A tryptophan stands out among the hydrophobic and acidic side chains at this site on Dnd system-associated protein 4, a target from Halobacteria. The binder is a helical minibinder of 64 residues. Every structure here is computed and every outcome is inferred from those models, with nothing measured.

Target: MSTTARRLKTARFDIYRNMVLRTARKNDNVKVTDKNDYPFDTNYELFTAGLVLGFLRDDPRTESEGSYSQDFIQVNRVGGSSENEYREGIEFIYKLIELEHSDEDPDDSELWELALQYADAGVEAINQDISLKDEFDLLAFIDEADQKWEDRLEDVLVDQ

Starting binder and first lead: YEEEVEAFDAVVAEMTAKIESMKKDPLHAGIPWLIKLLENLRKNFIAIGKKRFSEKFGIPFPER

Predicted structure:
């Protein structure tokens, strides 16, 4: 089974338009005057960052269900090497979600829905933090990504 | 503005040190895609920060 065929969807594509350079450049109604106004280069980068954060916090955005955008890039479109590594990350976290819920016998659609909700929660949190601080507090993101894995993996592995 | 340069360099140095430490940690060595993500985000953080310094002080960020 491959997660590369699954579609990246978001209920918060407005955030992607504002934070992702390549997405802003494709919007005819927005003039990109400075690439250094955008903390993320691709939708894959922002999605993966959001997925990491949402998963580590165990904080899915349940309001996203039924509200996904169809303008989002398909996962099965393979670009450069960095997209391959982000696909690997998405698959890695998906497998952890699958393992965490294995006793519930969920189908693939339910697991992917939860992954999408984690990604949206994380993207929303990043957007909210940038709005508050007027910059992406990347050091805080790195600290959280470094510190939370052990406890989160324990949740996944214990009595699952 | 010298304080601002020192503060920015300190944050970047701390990010760099943390990422390098994660590469040596067996837990994170098994997830190289996260390291790649963090390095790409660090690159953009540096470019954005230097731009904001130049806008605030009207001069380019000093090179080292």
């Amino acid at each position: 089974m491959s997660t590369t065929a699954r579609r990246l969807k978001t209920a918060r594509f407005d955030i992607y338009r504002n934070m992702v350079l390549r997405t802003a450049r494709k919007n005819d109604n927005v003039k990109v005057t400075d690439k250094n106004d955008y903390p993320f280069d691709t939708n894959y980068e922002l999605f993966t960052a959001g997925l990491v954060l949402g998963f580590l916090r165990d904080d899915p955005r349940t309001e996203s269900e039924g509200s996904y955008s169809q303008d989002f890039i398909q996962v099965n479109r393979v670009g450069g090497s960095s997209e391959n590594e982000y696909r690997e990350g998405i698959e890695f976290i998906y497998k952890l979600i699958e393992l965490e819920h294995s006793d519930e016998d969920p189908d693939d659609s339910e697991l992917w829905e939860l992954a999408l909700q984690y990604a949206d929660a994380g993207v929303e949190a990043i957007n909210q933090d940038i709005s508050l601080k007027d910059e992406f507090d990347l050091l805080a993101f790195i600290d959280e990504a470094d510190q939370k894995w052990e406890d989160r993996l324990e949740d996944v592995l214990v009595d699952q | 503005y010298e304080e601002e340069v020192e503060a920015f360099d300190a944050v970047v140095a701390e990010m760099t040190a943390k990422i390098e430490s994660m590469k040596k940690d067996p837990l994170h060595a098994g997830i190289p895609w996260l390291i790649k993500l963090l390095e790409n985000l660090r690159k953009n953080f540096i470019a954005i920060g230097k731009k904001r310094f130049s806008e605030k002080f009207g001069i380019p960020f000093p090179e080292r």

## Round 1: His28 and Arg42

Gain, loss or no change from tyrosine in place of both His28 and Arg42 in the binder?

Result: No predicted change. His28 hydrogen-bonds to the backbone of target Asp146; tyrosine also bonds to that residue and adds packing against target Trp149, apparently a fair substitute. Position 42 only grazes target Leu138 either way. Neither edit is kept.

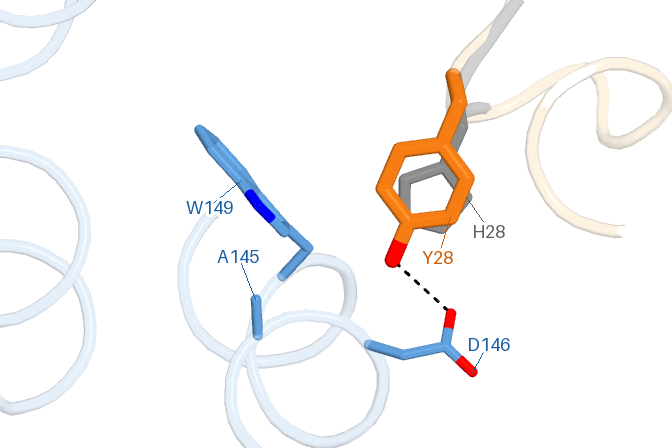
Tyrosine (orange) in place of His28 (gray), with target Ala145, Asp146 and Trp149 in blue. The close-ups each come from a single predicted structure, whose polar contacts are dashed; a bond that most other predictions lack is treated as absent in the text.

## Round 2: Lys18 and Leu37

Do tryptophan in place of Lys18 and aspartate in place of Leu37 affect binding at all?

Result: Yes, predicted binding weakens greatly, and no reliable complex emerges. In the current lead, Lys18 forms a salt bridge with target Asp143, while Leu37 nestles against target Glu45, Thr48, Ala49 and Tyr86. Losing the bridge or burying an acid beside a glutamate could each be costly.

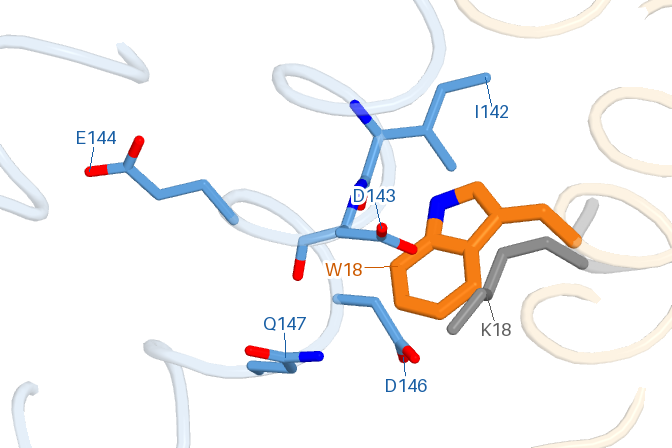
Tryptophan in place of Lys18, overlaid on the earlier pose near target Ile142 and Asp143.

## Round 3: Lys36 and Arg52

With arginine in place of Lys36 and histidine in place of Arg52, how does binding compare with the current lead?

Result: It is modelled as about the same. Position 36 trades packing on target Glu85 for a salt bridge to target Glu88. Position 52 loses its hold on target Glu135 and the Asp134 backbone. The effects may cancel, and the lead stays.

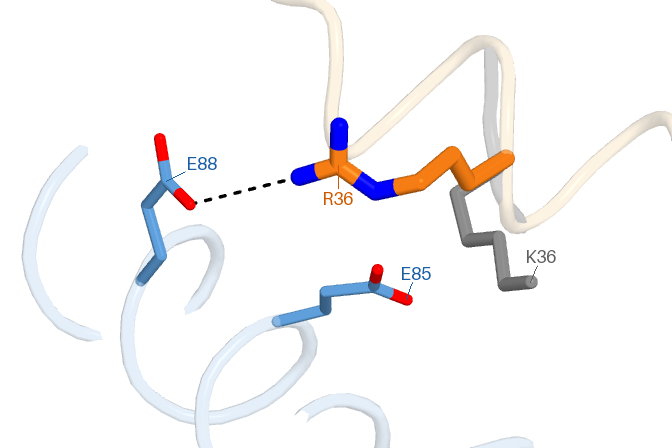
Arginine in place of Lys36, with target Glu85 and Glu88.

## Round 4: Lys24

Does alanine in place of Lys24 make the binder stickier?

Result: No, it is predicted to be about equally sticky. Neither side chain makes lasting contact with the target from this spot on the first helix. The edit is dropped.

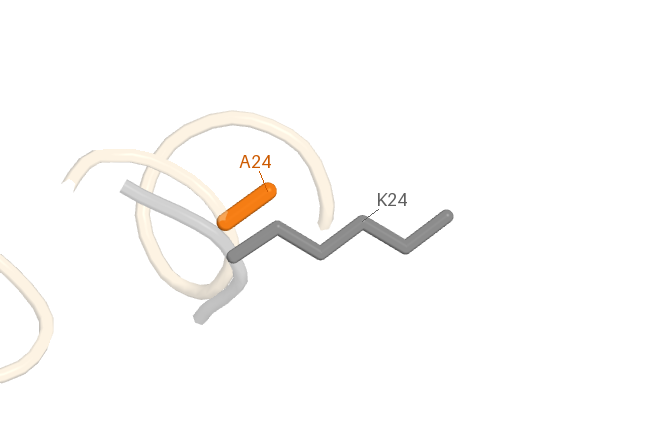
Alanine in place of Lys24, with no target residue near enough to draw.

## Round 5: Met15 and Leu27

Is isoleucine in place of both Met15 and Leu27 expected to increase affinity?

Result: No change is expected. Ile15 still meets target Leu138 and Leu139 but no longer reaches Ile142. Position 27 shifts from target Trp149 to Glu150. This design seems to tolerate the reshaping, but neither edit is kept.

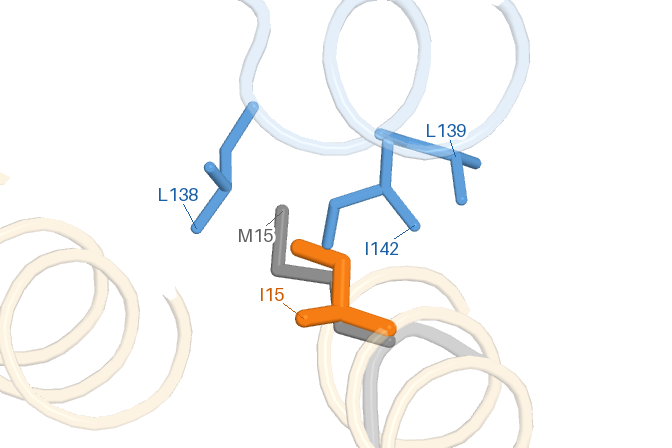
Isoleucine in place of Met15, with target Leu138, Leu139 and Ile142.

## Round 6: Leu38 and Phe45

What do histidine in place of Leu38 and valine in place of Phe45 do to the strength of the complex?

Result: They are predicted to weaken it. His38 inherits contacts with target Phe141 and Ile142, nonpolar neighbours that probably suit leucine better. Position 45 shrinks and moves from target Leu138 to Phe136. Binder Met15 and Ile19 also lose target Ile142. Either edit could be responsible.

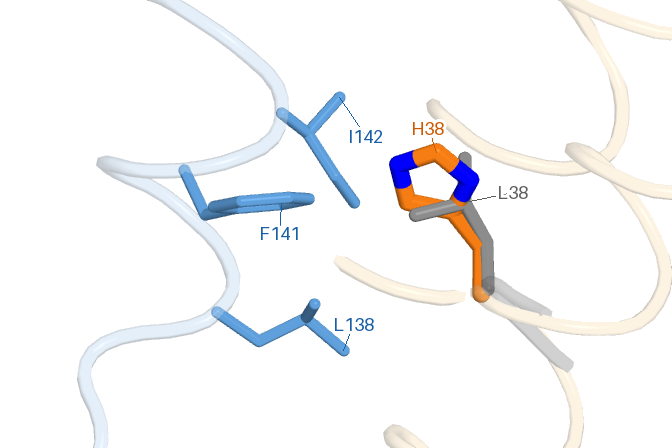
Histidine in place of Leu38, with target Leu138, Phe141 and Ile142.

## Round 7: Trp33 and Lys51

Gain, loss or no change from arginine in place of Trp33 and asparagine in place of Lys51?

Result: A predicted gain, making this the current lead. Trp33 lies in a largely hydrophobic pocket that includes target Val52, Phe92, Ile93 and Trp149. Arginine instead forms a salt bridge with target Glu88 and a hydrogen bond to the Glu85 backbone. Position 51 exchanges salt bridges to target Asp34 and Asp37 for a hydrogen bond to target Asn36. Both new residues find polar partners, but neither can be credited alone.

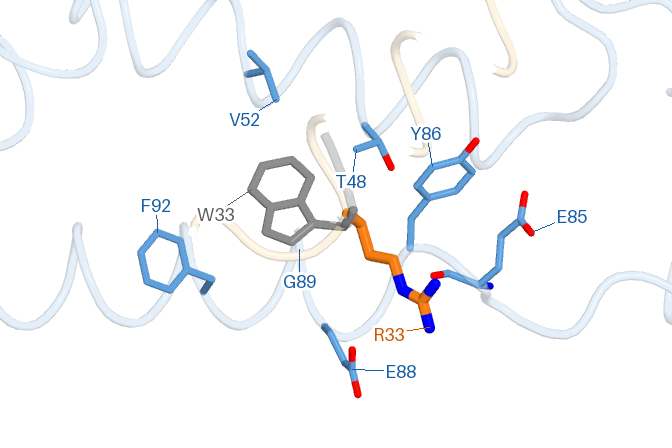
Arginine in place of Trp33, with target Val52, Glu85, Glu88 and Phe92.

## Round 8: Met15 and Ile48

Do arginine in place of Met15 and valine in place of Ile48 do anything to binding?

Result: Yes, modelled binding falls sharply, leaving the binder's placement uncertain. Met15 rests on target Leu138 and Leu139, an unlikely home for a charge. Ile48 meets target Asn36 and Pro39, which the shorter valine may struggle to reach.

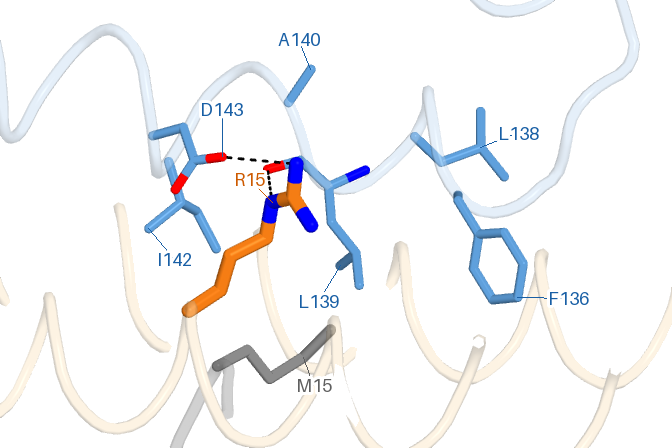
Arginine in place of Met15, with target Leu138, Leu139 and Ile142.

## Round 9: Phe45

How does a variant with methionine in place of Phe45 compare with the current lead?

Result: It is predicted to bind far more weakly, with no dependable bound arrangement. Phe45, on the third helix, presses against target Leu138. Methionine is also hydrophobic, so the ring's bulk and rigidity probably matter.

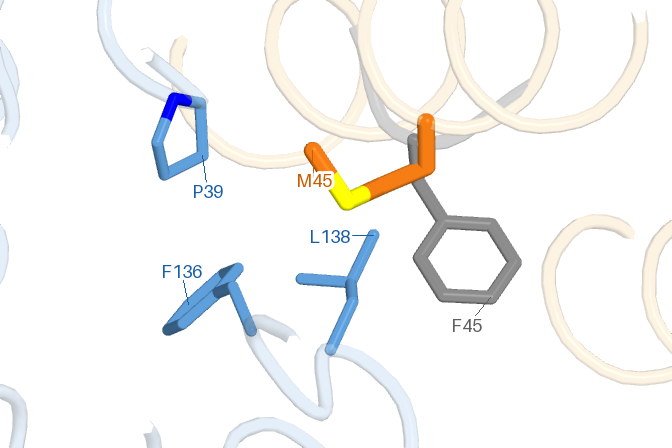
Methionine in place of Phe45, with target Pro39, Phe136 and Leu138.

## Round 10: His28 and Pro32

Do serine in place of His28 and threonine in place of Pro32 make the binder stickier?

Result: No, it is predicted to be much less sticky, and its docking is unresolved. His28 bonds to the backbone of target Asp146 and touches Trp149, while Pro32 meets target Glu88 and Phe92. Serine may be too short, and losing proline may loosen the start of the binder's third helix.

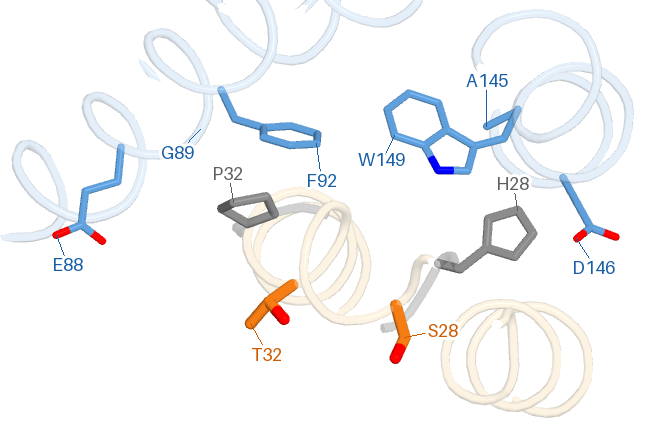
Serine in place of His28 and threonine in place of Pro32, with target Glu88, Phe92, Asp146 and Trp149.

## Round 11: Met15

Is isoleucine in place of Met15, on its own, expected to increase affinity?

Result: No, a decrease is expected. Contacts with target Leu138 and Leu139 persist, but binder Met22 and His28 lose target Asp146. The branched side chain may nudge the first helix. Round 5 tolerates this edit with a different lead and a companion edit, so context seems to matter.

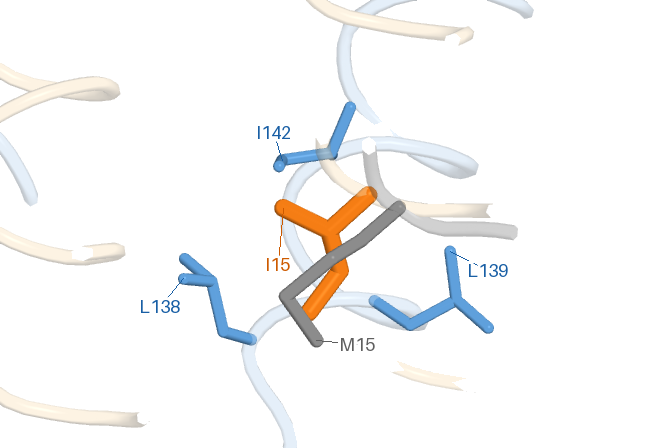
Isoleucine in place of Met15, beside target Leu138, Leu139 and Ile142.

## Round 12: Lys36

What does leucine in place of Lys36 do to the strength of the complex?

Result: It strengthens the modelled complex and joins the current lead. Lysine only brushes target Glu85 and Tyr86, whereas leucine settles against both. Packing seems more useful here than positive charge, despite the acids nearby.

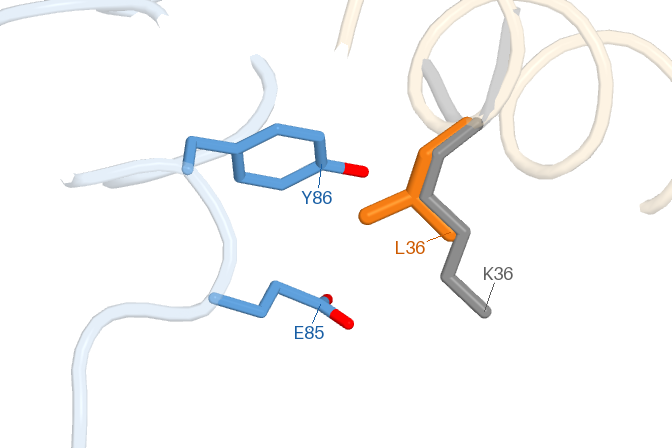
Leucine in place of Lys36, with target Glu85 and Tyr86.

## Round 13: Ile31

Gain, loss or no change from alanine in place of Ile31?

Result: A large predicted loss. From a binder loop, Ile31 spans target Phe92 and Trp149; alanine reaches only the tryptophan. Binder Leu27 also loses target Trp149 and Leu153, suggesting that isoleucine's bulk helps seat the neighbouring helix.

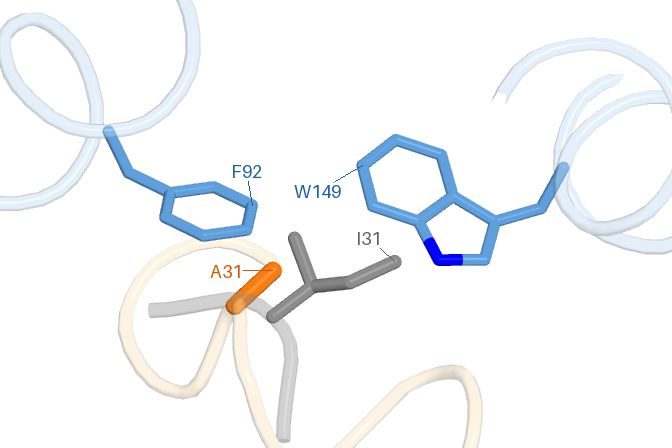
Alanine in place of Ile31, with target Phe92 and Trp149.

## Round 14: Tyr1 and Arg33

Do serine in place of Tyr1 and tryptophan in place of Arg33 affect binding at all?

Result: Yes, predicted binding strengthens greatly, and both edits enter the current lead. Tryptophan gives up arginine's polar bonds but refills the pocket lined by target Thr48, Val52, Phe92, Ile93 and Trp149. Position 1 stays clear of the target, so burying the ring is a plausible explanation, though it is not tested alone. The predicted gain in round 7 may therefore owe more to Asn51 than to arginine.

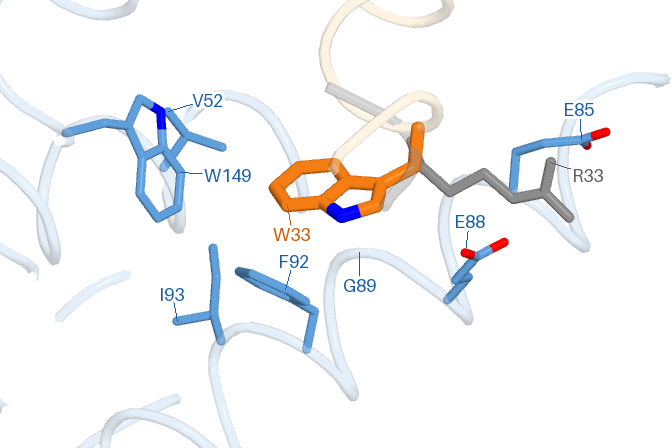
Tryptophan in place of Arg33, with target Val52, Phe92, Ile93 and Trp149.

## Round 15: His28 and Asn40

With phenylalanine in place of His28 and serine in place of Asn40, how does binding compare with the current lead?

Result: It is computed to be much the same. Phe28 forfeits hydrogen bonds to the backbones of target Ala145 and Asp146 but adds packing on Trp149. Position 40 switches its hydrogen bonding from target Ser82 and Tyr86 to Glu45. These look like even trades, and the lead stays.

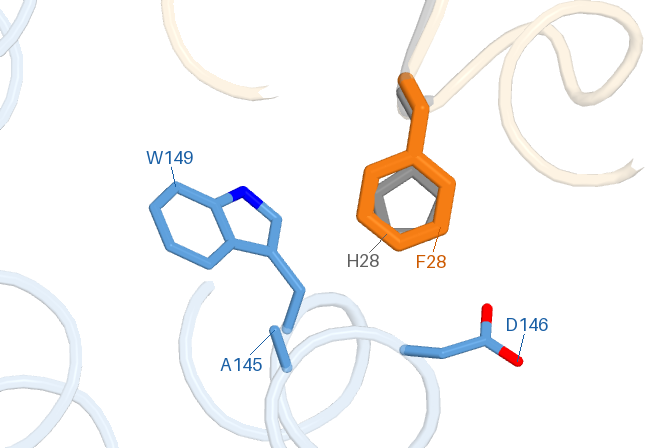
Phenylalanine in place of His28, with target Ala145, Asp146 and Trp149.

## Round 16: Glu14 and Arg42

Do leucine in place of Glu14 and lysine in place of Arg42 make the binder stickier?

Result: No, it is predicted to be far less sticky, with no trustworthy model of the complex. Glu14 leans on target Leu139, and Arg42 hardly reaches target Leu138. These modest contacts do not explain so large a loss.

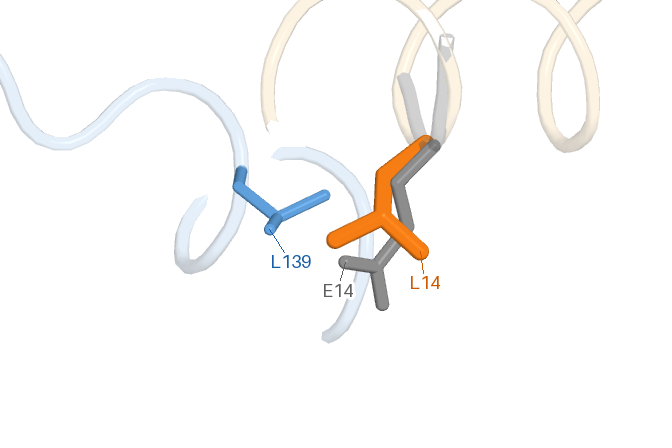
Leucine in place of Glu14, overlaid on the earlier pose beside target Leu139.

## Round 17: Leu27 and Phe45

Are methionine in place of Leu27 and isoleucine in place of Phe45 expected to increase affinity?

Result: No, a steep decrease is expected. Position 27 keeps target Glu150 but loses Trp149, which also slips away from binder Ile31. Ile45 touches target Phe136 as well as Leu138, yet lacks a ring. Either the uncovered tryptophan or the missing phenylalanine could be to blame.

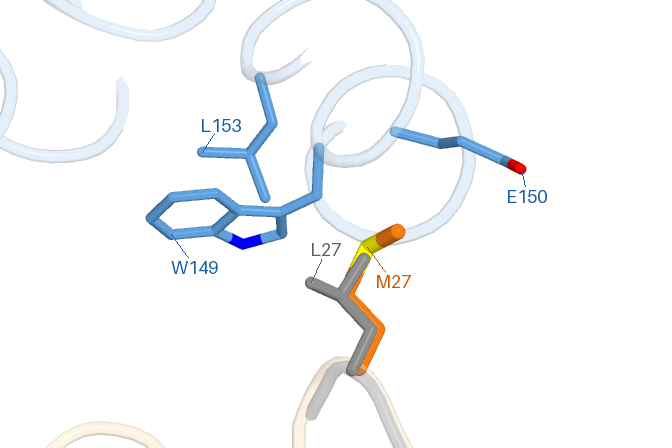
Methionine in place of Leu27, with target Trp149, Glu150 and Leu153.

## Round 18: Met22 and Arg42

What do tyrosine in place of Met22 and threonine in place of Arg42 do to the strength of the complex?

Result: They weaken the modelled complex severely. Tyrosine keeps methionine's contact with target Asp146 and adds hydrogen bonds to its backbone and that of target Ile142. However, binder His28 loses its own bonds to the target backbone, and binder Ile31 loses target Phe92, perhaps through crowding. Position 42 remains marginal to the interface but cannot be ruled out.

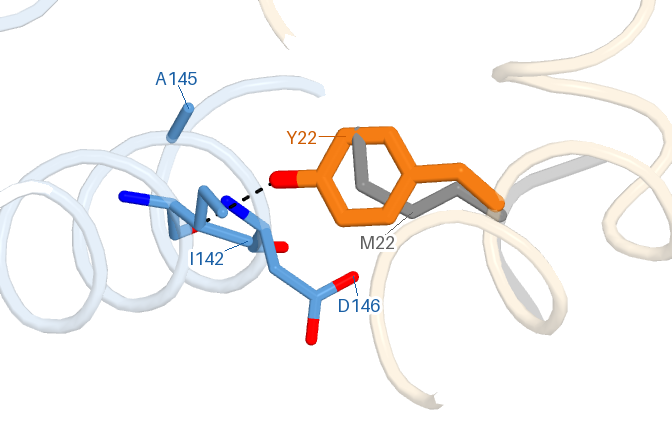
Tyrosine in place of Met22, with target Ile142, Ala145 and Asp146.

## Round 19: Leu27

Gain, loss or no change from lysine in place of Leu27?

Result: A predicted loss. Lysine gains a salt bridge with target Glu150 but abandons Trp149, and binder Leu34 and Leu41 lose target Ala145 and Phe141, respectively. The charge pair apparently cannot repay the lost packing.

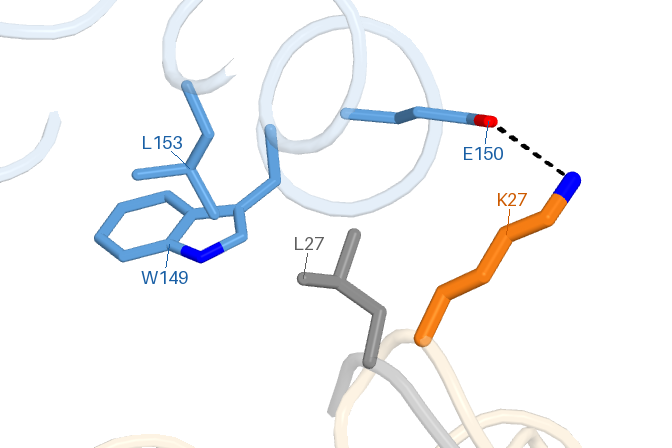
Lysine in place of Leu27, with target Trp149, Glu150 and Leu153.

## What the predictions favor

The best design comes from round 14 and is predicted to bind far better than the start. It carries serine in place of Tyr1, leucine in place of Lys36 and asparagine in place of Lys51, with Trp33 restored.

Final binder: SEEEVEAFDAVVAEMTAKIESMKKDPLHAGIPWLILLLENLRKNFIAIGKNRFSEKFGIPFPER

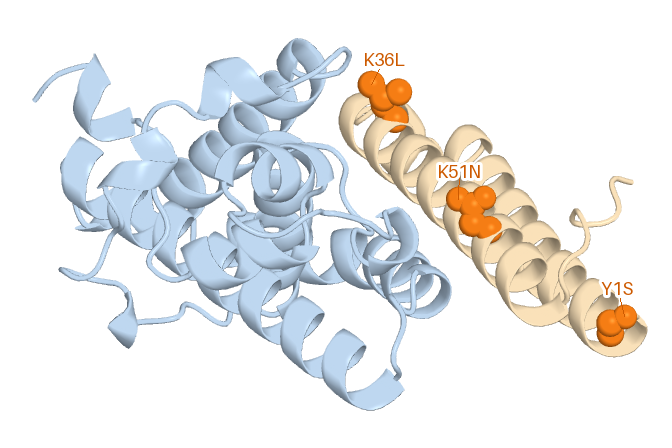
The final complex, with the target pale blue, the binder pale orange and side chains that differ from the start as orange spheres.

The predictions favor well-fitted hydrophobic side chains over two target patches. Around target Phe92 and Trp149, that means binder Trp33, a bulky Ile31 and Leu27. Along target Leu138 to Ile142, it means binder Met15, Leu38, Leu41 and the ring of Phe45, whose replacements all appear in poorer designs. Against target Tyr86 and Glu85, the favored binder residues are Leu37 and Leu36.

Polar contacts complete the best model: binder Lys18 pairs with target Asp143, and binder His28 bonds to the target backbone, although other aromatic rings appear acceptable at 28. The predictions argue against charges at binder positions 15, 27 and 37 and against small residues at 28 and 31, though only the edits at 27 and 31 are isolated. They also caution against counting on a new salt bridge or hydrogen bond when it costs established packing.